Mutating a minibinder against an ArnR1-like winged helix protein

The target is an ArnR1-like winged helix-turn-helix domain-containing protein from Nitrososphaerota, and the sequence used may be just one domain of it. The site is mostly helical, with both greasy and polar side chains. The binder is a 66-residue helical miniprotein.

Target: MSSYYEPRTERHRSKVDIVYDILASAMGGGAKKTHILYKANISSTQVESYFSALLAHNLLEKAQDFEGNNVYRTTGKGMQFIECCEQMRSLIGLVMNNRRIDPISDFYAFDRR

Starting binder: MTKAEKQLVQRVLAPITLRELHEEIGGDEAGAEEIAKMAEVNRVVFNNMSGAQQKRVMAELEKELQ

All structures and outcomes here are computed, so every verdict on binding is a prediction from a modeled interface, not a measurement. Each round mutates the reference, the best binder so far, and is compared with it.

1. What do L21V, E34S and I35L do together? Binder L21 rests on target A53, L54 and H57. E34 hydrogen-bonds to target S14 and touches V16 and M88, while I35 also meets V16. Result: Predicted affinity falls. The binder repositions, with V21 keeping only H57, S34 grazing V16 and L35 still against it. Lost contact may matter, but no single mutation can be blamed.

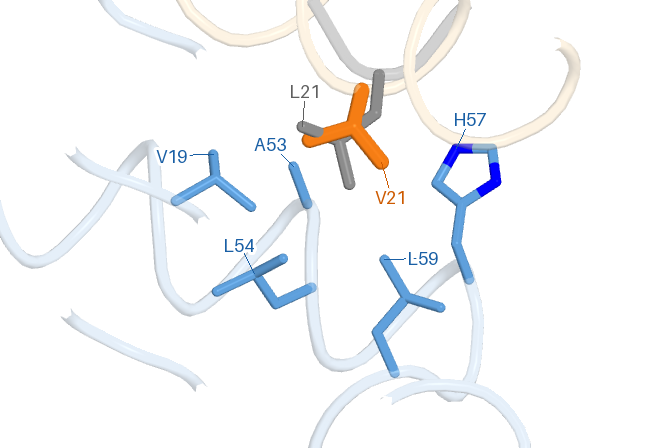
L21V near target A53, L54 and H57, with the old side chain gray, the new one orange and target residues blue. Here and below, any dashes link polar atoms that lie close in one sampled model; some don't hold up in repeat predictions, and the text doesn't count them.

2. How does G31F fare? This glycine in the binder's second helix only brushes target S14 and V16. Result: It is expected to hurt. The ring reaches target K15 and V16, but the binder moves, and its I25 and G27 lose their backbone hydrogen bonds to K15. The extra bulk probably pries the loop away.

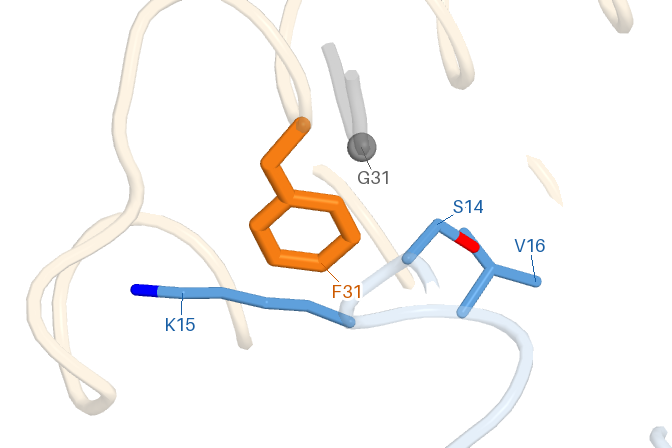
G31F beside target S14, K15 and V16.

3. What about E20L, D28W and E34W? Binder E20 grazes target H57, D28 lies against target K15 and hydrogen-bonds to its backbone, and E34 bonds to target S14. Result: The variant scores far below the reference and has no reliable modeled placement. Two large rings replacing hydrogen-bonding acids could explain this, though their effects cannot be separated.

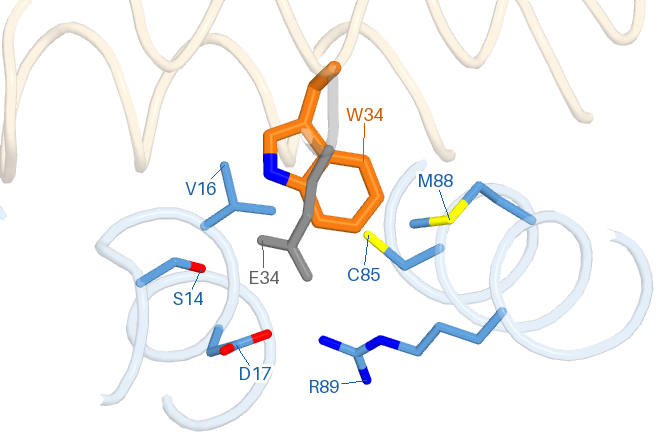
E34W overlaid on the reference pose, near target S14, V16, D17 and M88.

4. What follows from K3F, D28S and A30L? Binder K3 has no lasting target contact, D28 holds the backbone of target K15, and A30 sits against target S14. Result: Predicted affinity falls steeply, and the binding position becomes uncertain. Serine may be too short to replace aspartate, or leucine too large beside S14.

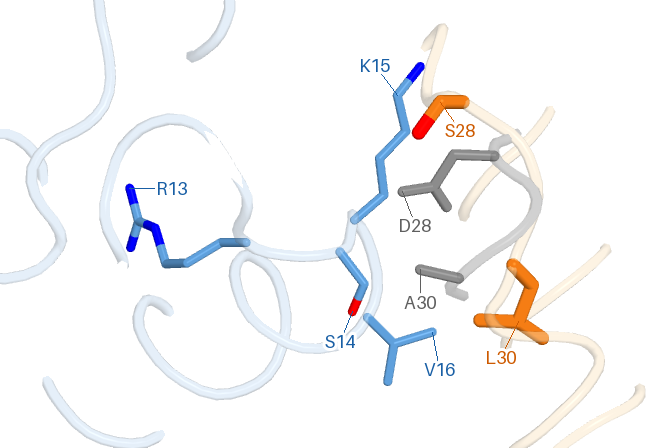
D28S and A30L overlaid on the reference pose, near target S14, K15 and V16.

5. How does the binder respond to L18F, G26I and V41L? Its L18 touches target V16 and F81, G26 skims K15, and V41 skims L91 and I92. Result: The trio is predicted to destabilize the complex severely, leaving no trustworthy pose. One suspect is G26I, since loop glycines can adopt backbone angles that isoleucine resists.

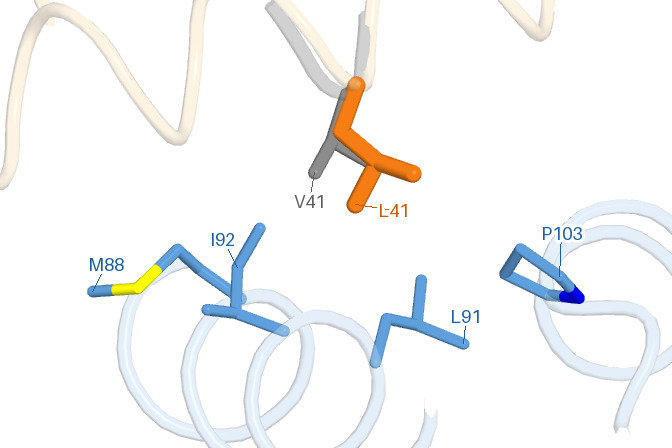
V41L overlaid on the reference pose, near target M88, L91 and I92.

6. What does D28H do alone? The binder's aspartate lies along target K15, bonded to its backbone. Result: This is expected to hurt badly, and the binder finds no convincing placement. A compact carboxylate suits a backbone NH beside a lysine, and histidine probably cannot match its shape or charge.

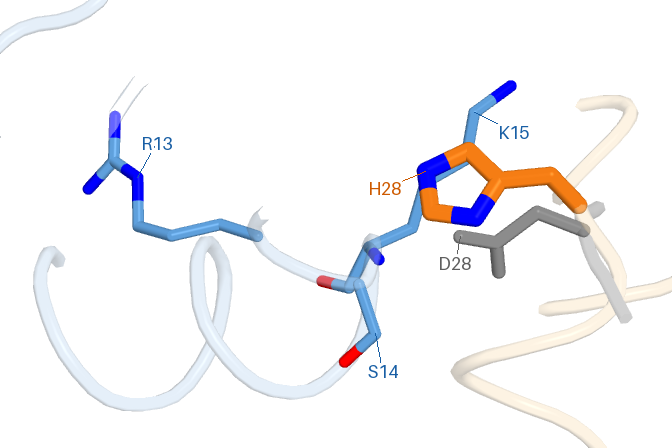
D28H overlaid on the reference pose, near target R13, S14 and K15.

7. Where do L18V, L21Q and D28S lead? The two binder leucines cover target V16, F81, A53, L54 and H57, while D28 engages K15. Result: The variant scores far below the reference, with its docking unresolved. Weaker hydrophobic packing may contribute, and every D28 replacement so far has accompanied this outcome.

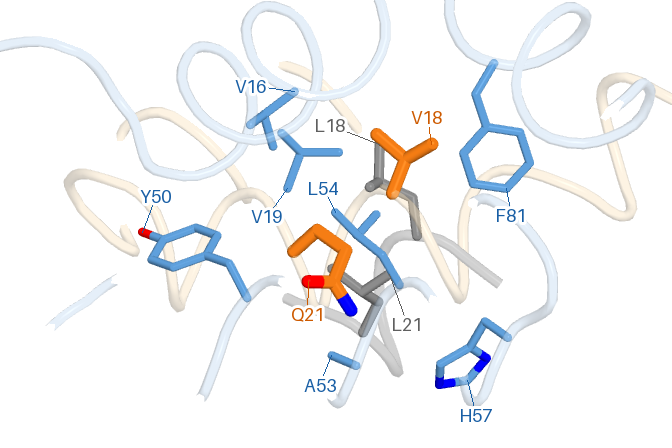
L18V and L21Q overlaid on the reference pose, near target V16, L54, H57 and F81.

8. What is the effect of R11W? This arginine in the binder's first helix touches target C84 and hydrogen-bonds to Q87. Result: It is predicted to stabilize the complex, and the variant becomes the reference. Tryptophan keeps both interactions and adds target M88, L91 and F107, while binder P15 now meets M88. The indole likely suits this spot because it covers greasy surface while still offering a hydrogen bond donor.

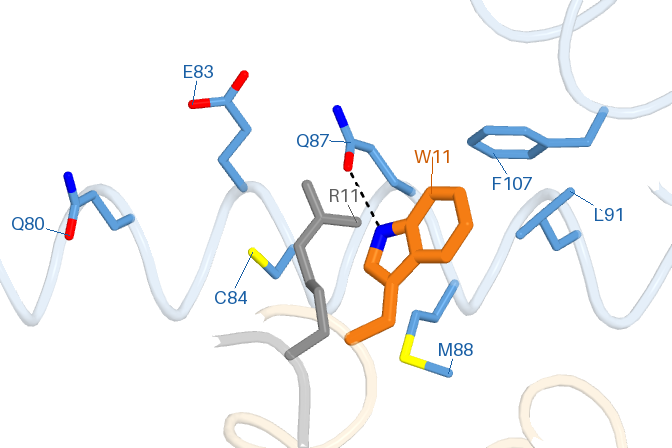
R11W among target C84, Q87, M88, L91 and F107.

9. What happens with E24K, M38K and V45I? Binder E24 hydrogen-bonds to target H57, M38 lies on target C85 and M88, and V45 just reaches I104. Result: Predicted affinity drops sharply, and no dependable pose emerges. Reversing the charge beside H57 is one possible cause, but it is not tested alone.

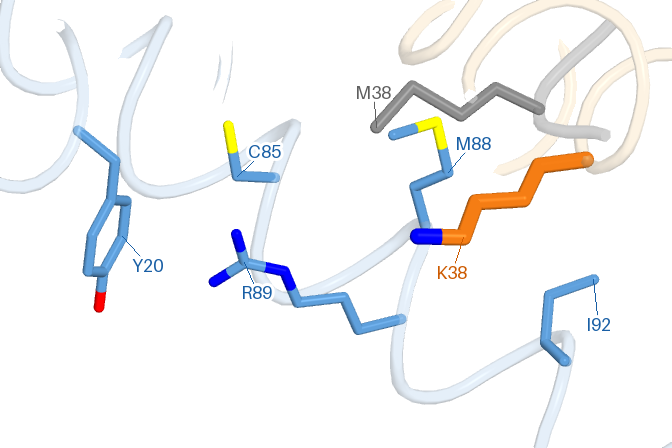
M38K near target Y20, C85 and M88.

10. What does G27Y change? This binder loop glycine makes a backbone hydrogen bond to target K15. Result: The mutation is expected to hurt greatly. Tyrosine only grazes K15, and the bond disappears. The loop probably needs glycine's flexibility to present its backbone.

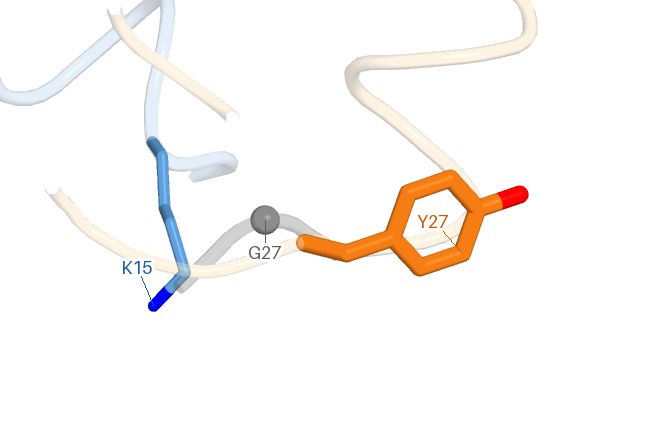
G27Y beside target K15.

11. How does E34Y compare? In this reference, binder E34 forms a salt bridge with target R89 but also sits near the like-charged target D17. Result: It scores far below the reference. Tyrosine contacts target V16 and I92 and bonds to the C85 backbone, but the binder shifts, parting its W11 from F107 and its M38 from C85. The ring seems to win contacts at the expense of other residues.

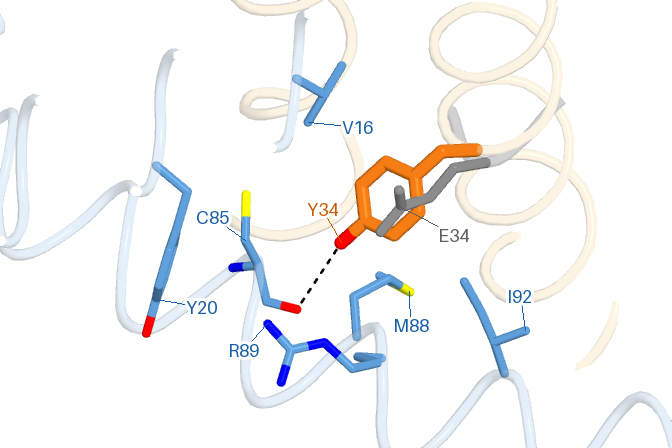
E34Y near target V16, C85, R89 and I92.

12. What comes of A14G? The binder's alanine lightly touches target F81, C84 and C85. Result: Predicted affinity falls. Glycine no longer reaches C85, and neighboring binder P15 loses target M88. The methyl group may fill a small gap, and alanine also supports a helix better than glycine.

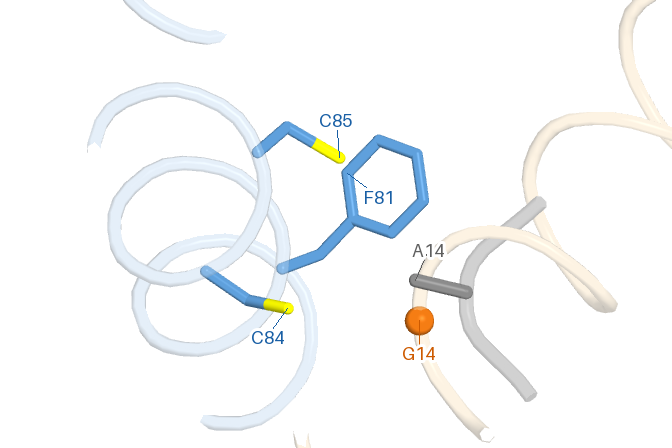
A14G facing target F81, C84 and C85.

13. And M38V? The binder's methionine extends to target C85 and M88. Result: The swap is predicted to destabilize the complex strongly. Valine touches M88 and I92 but misses C85, and as the binder resettles, its W11 leaves M88. This position appears to need a long, flexible side chain.

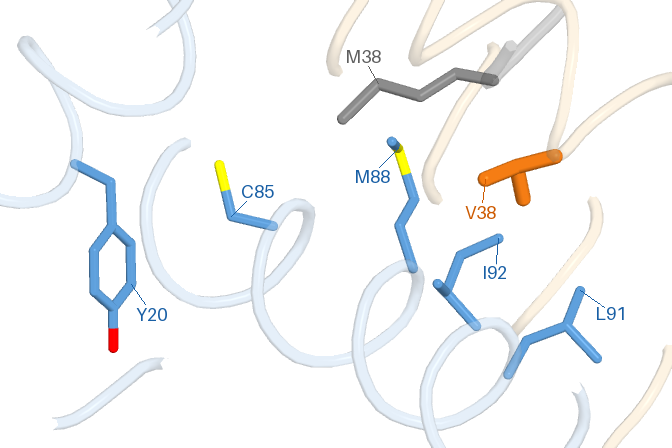
M38V near target C85, M88 and I92.

14. How does L21F play out? Binder L21 nestles against target A53, L54 and H57. Result: Predicted affinity plunges, and the model cannot place the binder with confidence. A rigid aromatic ring is probably too large for this space.

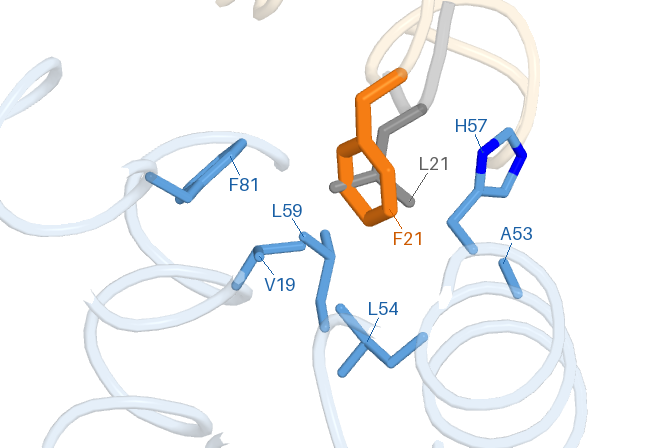
L21F near target A53, L54, H57 and F81.

15. What do L18I, E40D and V41I bring? Binder L18 contacts target V16 and F81, E40 leans on M96, and V41 meets L91, I92 and V95. Result: These modest swaps are expected to hurt considerably. I18 loses V16, D40 has no stable partner, and I41 keeps L91 but trades I92 and V95 for M88. Several small mismatches in shape may add up.

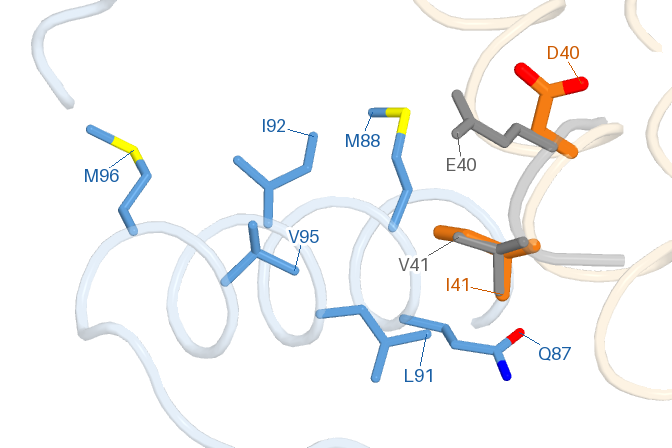
V41I and E40D near target M88, L91, I92, V95 and M96.

16. What about Q10M, G26N and K37F? Binder Q10 and G26 brush target C84 and K15 respectively, and K37 lies across target I92 and M96. Result: The variant scores far below the reference. M10 meets target Q80, N26 stays peripheral, and F37 contacts L91, I92, V95 and I101. However, the binder moves and its G27 loses the bond to K15, which may outweigh the new packing.

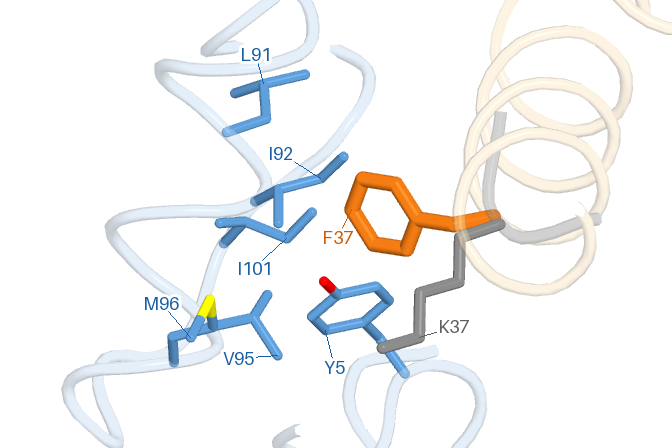
K37F near target L91, I92, V95 and I101.

17. What is the outcome of E20K? The binder's glutamate rests against target H57. Result: Predicted affinity is essentially unchanged, and the reference stays. Lysine rests there too, suggesting that this contact depends little on charge.

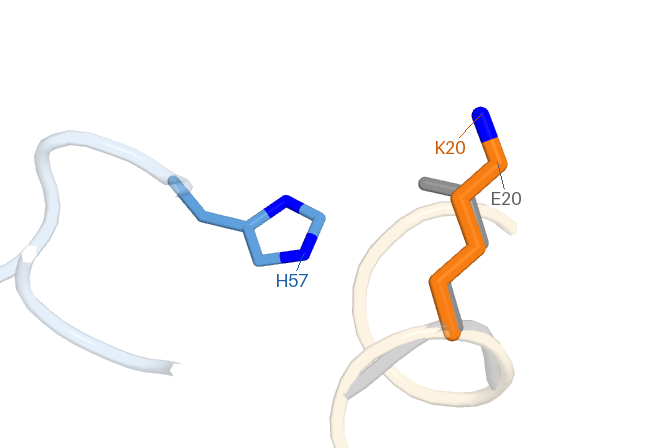
E20K beside target H57.

18. How do P15V, L21I and M38K combine? Binder P15 touches target M88, L21 touches A53, L54 and H57, and M38 touches C85 and M88. Result: Predicted affinity rises sharply, making this the new reference. In an adjusted pose, V15 retains M88 and I21 keeps only H57. K38 preserves methionine's contacts and adds a hydrogen bond to target Y20. That bond may help, as may removing a proline from a helix, but neither is isolated. Since M38K also appears in round 9, its partners evidently matter.

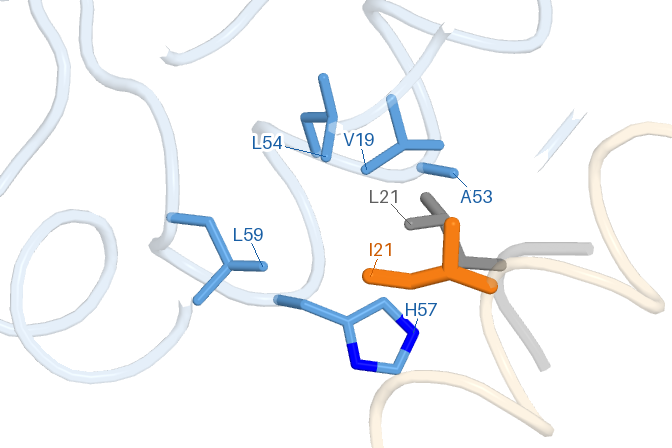
L21I near target A53, L54 and H57.

19. What does L18F do on its own? Binder L18 sits against target V16 and F81. Result: It scores about level with the reference and is not kept. The ring retains both partners and adds target V19, Y20 and C85. The contacts do not explain why this broader packing brings no predicted gain.

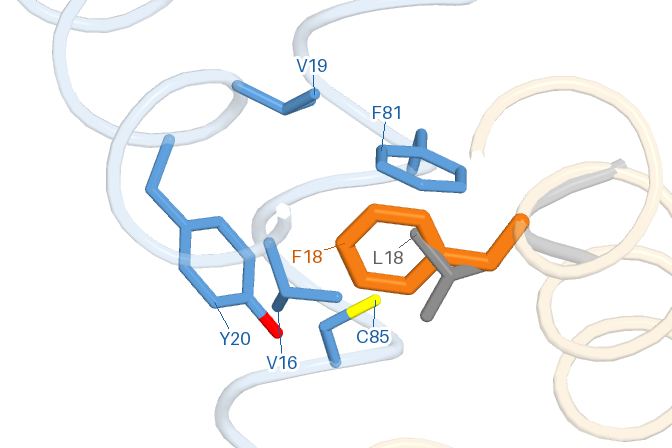
L18F among target V16, V19, Y20, F81 and C85.

The best design is the one from round 18, carrying R11W, P15V, L21I and M38K. It scores far above the start, and its interface is predicted with confidence.

Final binder: MTKAEKQLVQWVLAVITLREIHEEIGGDEAGAEEIAKKAEVNRVVFNNMSGAQQKRVMAELEKELQ

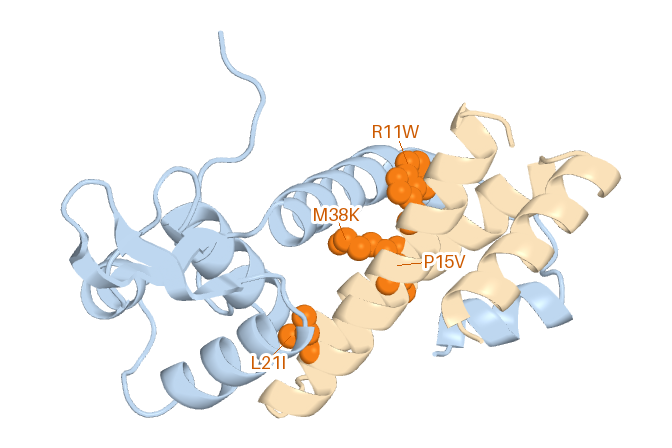
The final complex, with the target pale blue, the binder pale orange and side chains that differ from the start shown as orange spheres.

The predictions favor a binder that covers the greasy target surface around F81, C84, M88 and L91. Tryptophan at binder position 11, which also bonds to target Q87, is the only mutation predicted to help on its own. Alanine suits position 14, and leucine or phenylalanine suits 18. The best model uses valine at 15 and 41, isoleucine at 21, and a long side chain at 38, where lysine reaches target Y20.

The polar anchors are binder G27 and D28, which hold target K15, with E24 bonded to target H57 and E34 to target S14. Position 20 accepts either charge. The models argue against replacing G27 or D28, putting aromatic rings at 21, 31 or 34, and shortening 14 or 38. New contacts are not enough by themselves, especially when they displace existing ones.